The starting design is a 90-residue minibinder that lays helices 1 and 4 against its target, a winged helix-turn-helix transcriptional regulator from Chryseobacterium.

Target: MKSNADNNNRLLISDAPCLDTLKATVRLLSGKWKLQIITFLLEKGRTRFMDIQRGVRGISCKVLSKELQQMEQDCIVVRMESDPKLTIVEYELTEHGCTLKLLLLHITRWGEQHNKIITTTNP

Starting design: SSPDRARELGDRIAGRYLRLASEHGEDSPEVRRLLRTIRDSPLFRAIREALGDDDDDDDFYDILDKLVDGAEDNPEYLALLERLVEEVEQ

Binder helix 1 runs from the target's M50 to its strand residues T87 and I88, while helix 4 covers the target's C61 and K62. All structures and binding effects here are computed, so they may be mistaken. Each step alters the parent, the best design so far. Substitutions are always in the binder, and target residues are labelled as such.

How would L64H+E89M change the interaction with the target?

Prediction: It would weaken it greatly. L64 rests against target M50 and C61, while E89 only grazes target L86. The variant cannot be placed reliably, but polar histidine may suit that hydrophobic patch poorly.

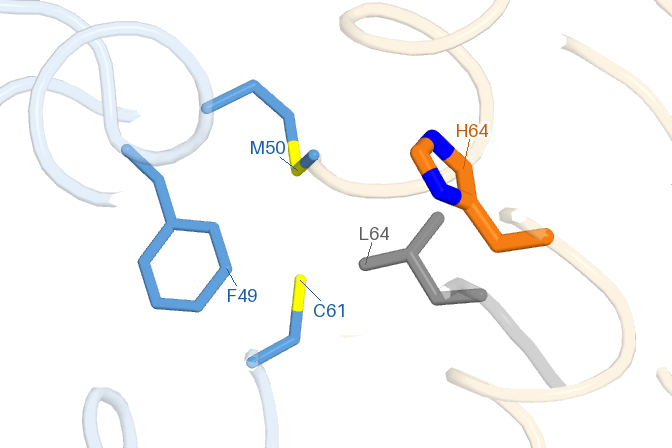
L64H near target F49, M50 and C61, with old side chains gray, new ones orange and target residues blue. Only one of the repeated predictions is pictured each time, with dashes for its possible hydrogen bonds; the text goes by what most predictions agree on, which may be fewer bonds.

Is a colleague right that R12Q+D65W binds more poorly than the parent?

Prediction: Yes, far more poorly. R12 lies against target L86 and I88, and D65 hydrogen-bonds to the backbone of target C61. No dependable binding mode emerges, perhaps because tryptophan is too bulky here.

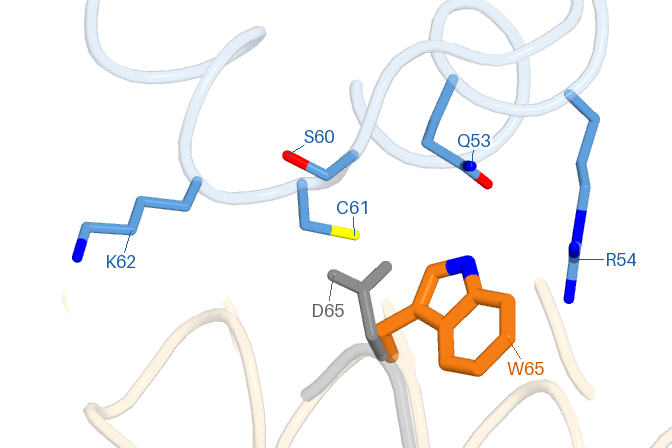
D65W near target S60, C61 and K62.

Does G15N+R16T push affinity up or down?

Prediction: Sharply down. Where glycine made little contact, N15 meets target T87, I88 and V89 and adds a hydrogen bond. However, binder positions 12 and 16 lose their backbone bonds to target T87, and R19 loses its links to target E81 and P84. A side chain at 15 may displace the helix.

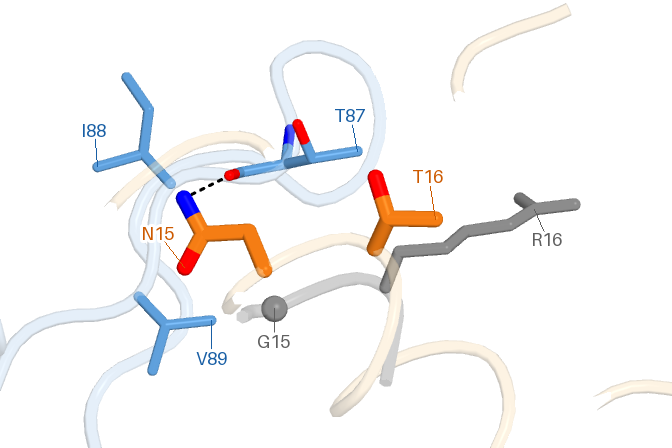
G15N+R16T near target T87, I88 and V89.

What would R12K+E89M do to binding?

Prediction: It would weaken it. M89 reaches target T87, but K12 only brushes that residue, giving up arginine's contacts with target L86 and I88. Keeping the charge seems insufficient, and arginine's longer, flat-ended side chain may matter.

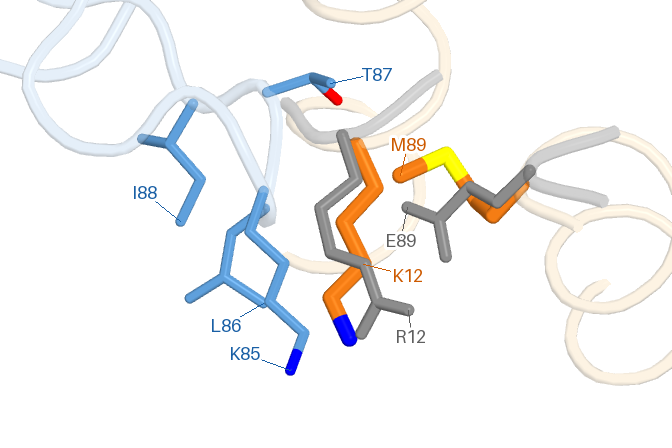
R12K+E89M near target L86, T87 and I88.

Is it true that D11Y+L18V binds less well than the parent?

Prediction: Yes, by a wide margin. D11 hydrogen-bonds to the backbone of target F49 and M50, and L18 touches target R79. The variant's position is uncertain, though tyrosine is unlikely to reproduce the grip of a short carboxylate.

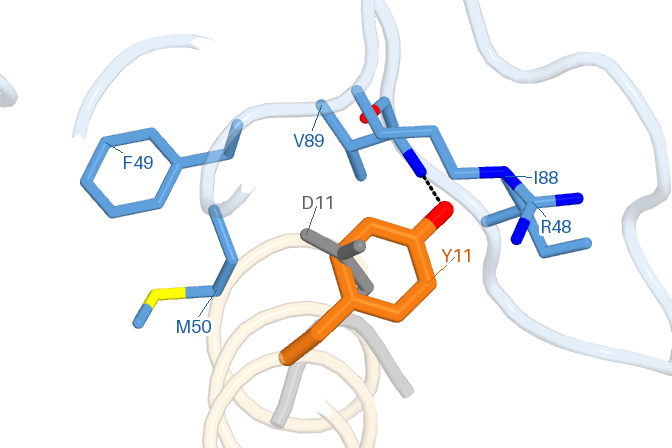
D11Y near target R48, F49 and M50.

Which way does L18M+D69S move affinity?

Prediction: Up. M18 keeps leucine's contact with target R79 and extends to target F49 and V89, while S69 gives up a salt bridge to target R54. Flexible methionine reaching a hydrophobic patch is the likelier cause, though it is not tested alone. This variant becomes the parent.

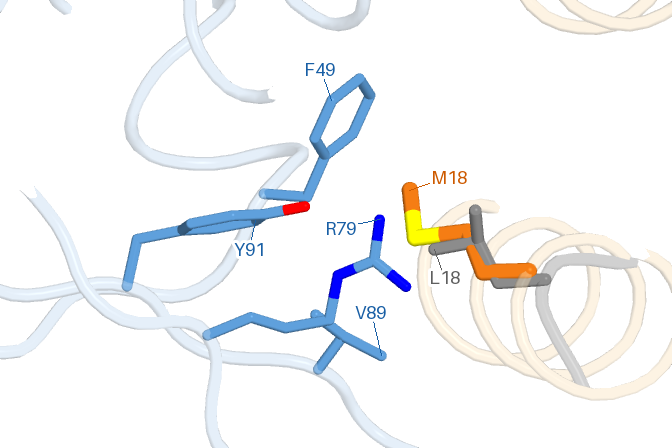
L18M near target F49, R79, V89 and Y91.

How would R16Q+E72W affect the interaction?

Prediction: It would weaken it. Q16 still hydrogen-bonds to target T87, but W72 forfeits a salt bridge to target R54 and finds no lasting partner. Binder R12 also loses its bond to target T87, and a new bond from D65 to target K62 apparently cannot compensate.

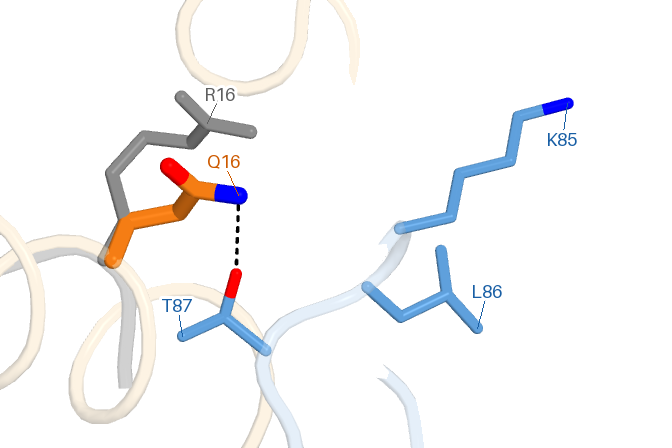
R16Q near target K85, L86 and T87.

Suppose a colleague expects E8K+D11E to bind more poorly. Do you agree?

Prediction: Yes, much more poorly. K8 loses a faint contact with target R48. E11 gains a salt bridge to that arginine, but drops the backbone bonds to target F49 and M50 and sits near negatively charged target D51. Binder R19 also loses its salt bridge. Aspartate's length seems to count as well as its charge.

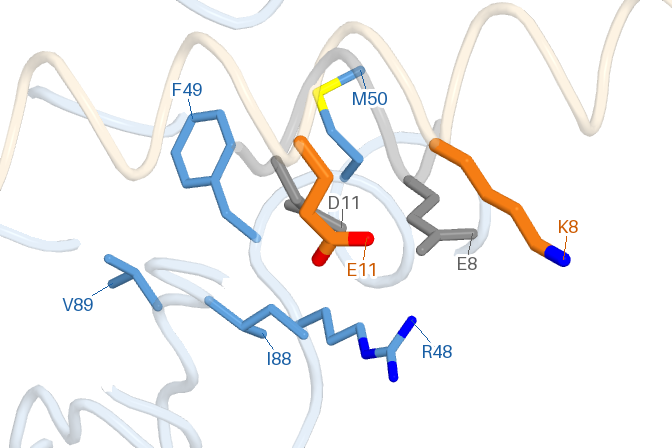
E8K+D11E near target R48, F49 and M50.

Would G15S+L64K raise or lower affinity?

Prediction: Lower it steeply. G15 sits beside target T87 and V89, and L64 touches target C61. No trustworthy complex results, so crowding at 15 and a charge on a hydrophobic patch both remain possible causes.

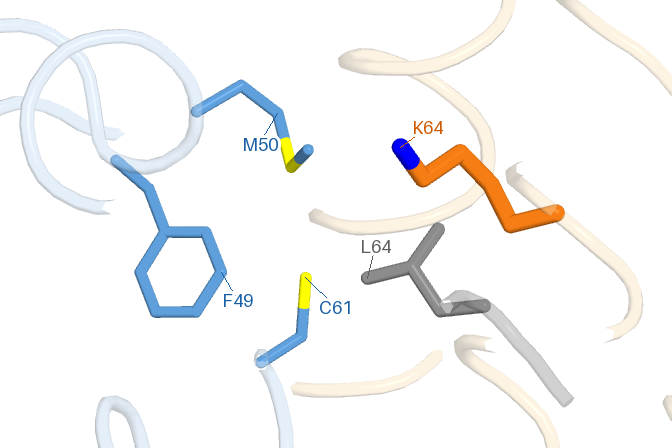
L64K near target F49, M50 and C61.

How would R12E+Y61F change binding?

Prediction: It would weaken it greatly. F61 keeps tyrosine's contacts with target F49, C61, K62 and S65, whereas the shorter, acidic E12 only skims target L86, T87 and I88. That points toward position 12, without clearing the missing hydroxyl at 61.

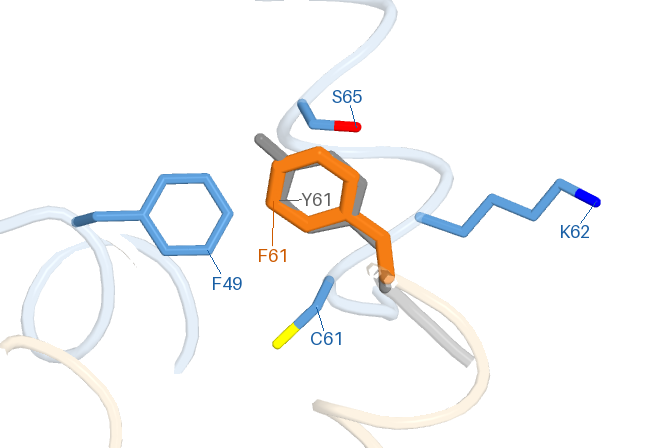
Y61F near target F49, C61, K62 and S65.

Is L43F+I63L a poorer binder than the parent, as a colleague suspects?

Prediction: No, binding is comparable. Neither position holds a contact with the target before or after, and both stay hydrophobic. The parent is kept.

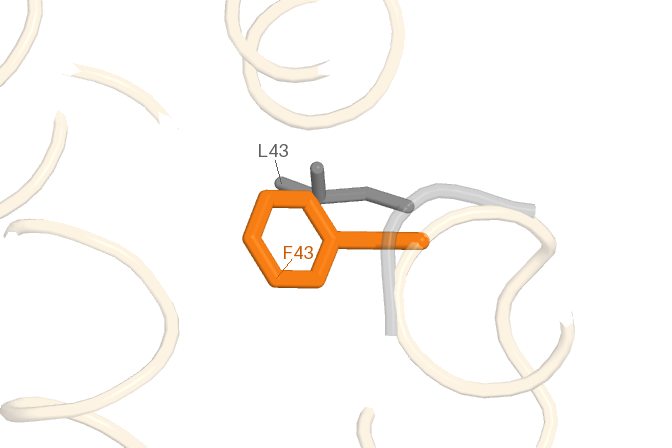
L43F, with no target residue close enough to draw.

Does E8F+D65T send affinity up or down?

Prediction: Neither direction, it seems. F8 turns a glancing contact into packing against target R48 and I88, while T65 loses the backbone bond to target C61 and hardly meets it. Gain and loss may cancel, or both may be minor. The parent stays.

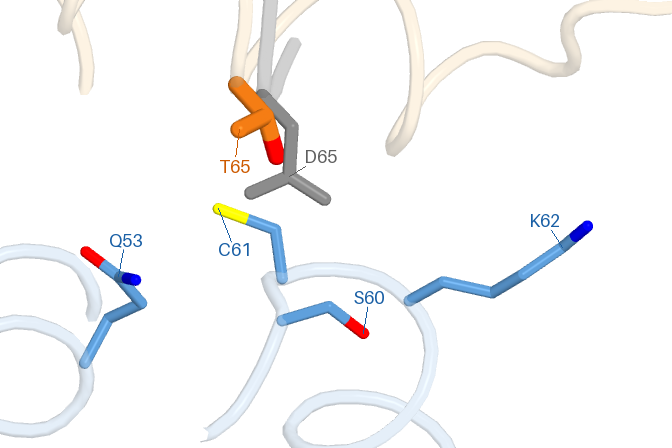
D65T near target S60, C61 and K62.

What effect would G15S+M18G have on the interaction?

Prediction: It would weaken it severely. S15 adds bonds to the backbone of target T87 and V89, but G18 abandons target F49, R79 and V89. Binder R12, R19 and D62 each lose a polar link too. Glycine at 18 probably leaves a gap and may loosen the helix.

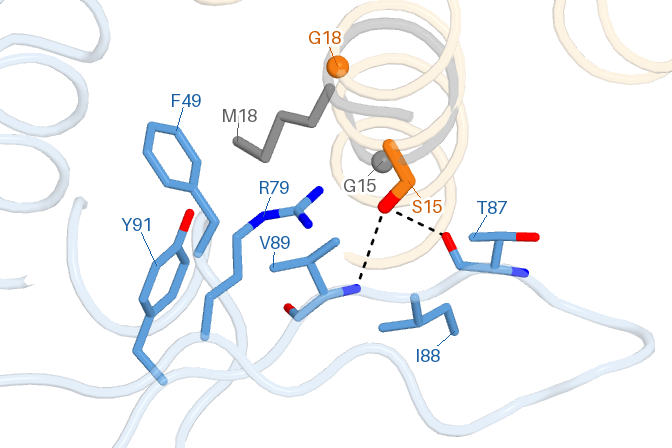
G15S+M18G near target F49, R79, T87 and V89.

Would you agree that E8D+D65Y binds more weakly than the parent?

Prediction: Yes, far more weakly, although D8 gains a salt bridge to target R48 and binder Y61 a bond to target S65. Y65 still touches target C61 but loses the bond to its backbone. Since T65 lost that bond without a net penalty, aromatic bulk may be the trouble.

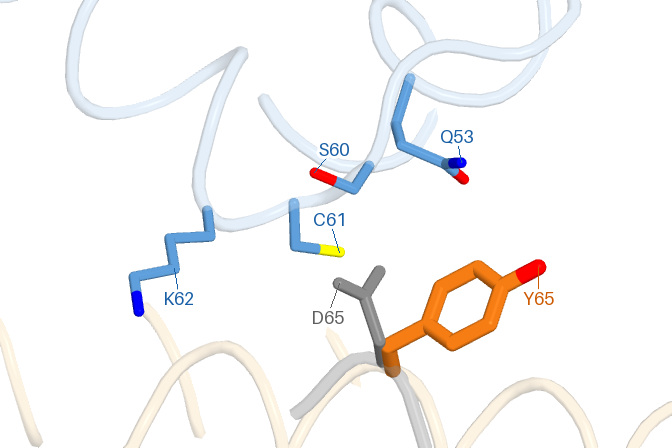
D65Y near target S60, C61 and K62.

Does affinity rise or fall with D11V+R16S?

Prediction: It falls steeply, and the variant has no convincing placement. In the parent, D11 bonds to the backbone of target F49 and M50, and R16's backbone bonds to target T87. Valine has no polar group to replace aspartate's, making it the likelier cause.

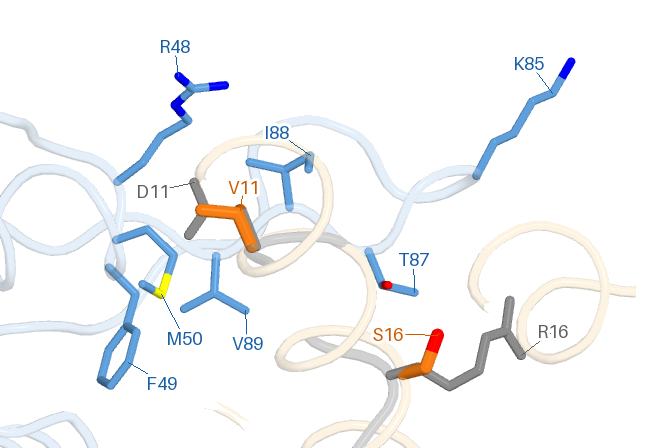
D11V+R16S laid onto the earlier design's pose, near target F49, M50 and T87.

How would R7A+A14Y change the interaction?

Prediction: It would strengthen it. Where alanine made no lasting contact, Y14 settles against target F49, V89 and Y91, hydrogen-bonding to that tyrosine. Binder M18 cedes target F49 and V89, and R12 loses its bond to target T87. A7 gives up target M50 and a salt bridge to target D51, but removes a positive charge beside target R54. Filling the patch and easing repulsion may both help. This variant becomes the parent.

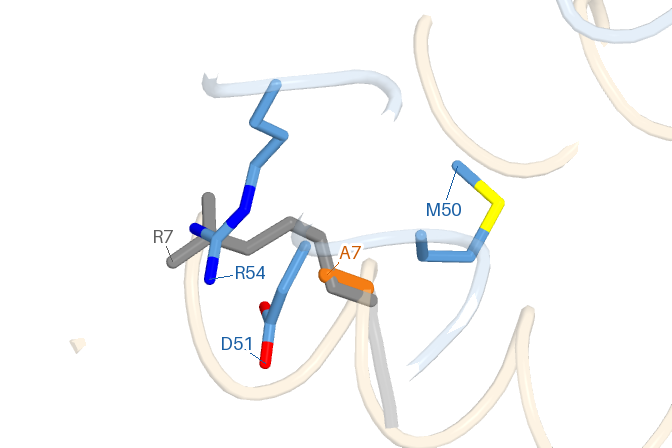
R7A near target M50, D51 and R54.

The best design overall carries R7A+A14Y+L18M+D69S. It is predicted to bind far better than the start, with a confidently modelled interface.

Final design: SSPDRAAELGDRIYGRYMRLASEHGEDSPEVRRLLRTIRDSPLFRAIREALGDDDDDDDFYDILDKLVSGAEDNPEYLALLERLVEEVEQ

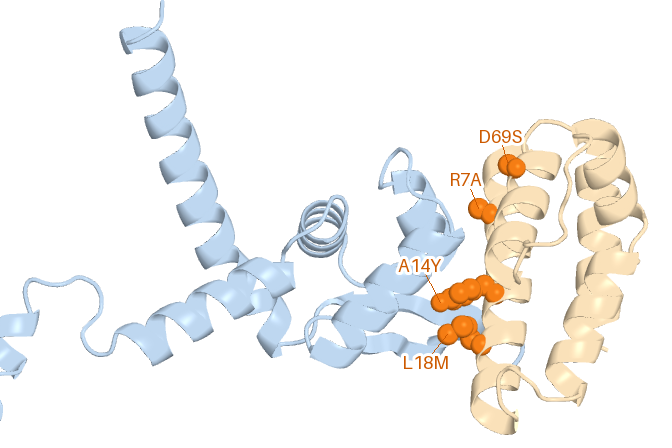
The final complex, with the target pale blue, the binder pale orange and side chains that differ from the start as orange spheres.

Because substitutions come in pairs, preferences at single positions are inferences. The predictions favor covering target F49, V89 and Y91 with a large side chain, here binder Y14, with M18 alongside at target R79. On helix 1 they also favor aspartate at 11 for the backbone of target F49 and M50, arginine at 12 against target L86, and glycine at 15 beside the strand. R16 and R19 hold the region around target T87.

On helix 4, the favored design keeps Y61, L64 and V68 over target C61 and M50, a small polar residue at 65, and acidic D62, with D59 in the preceding loop, facing target K62. The predictions argue against polar residues at 64, aromatics at 65, any side chain at 15, and trading the backbone bonds of D11 for a salt bridge.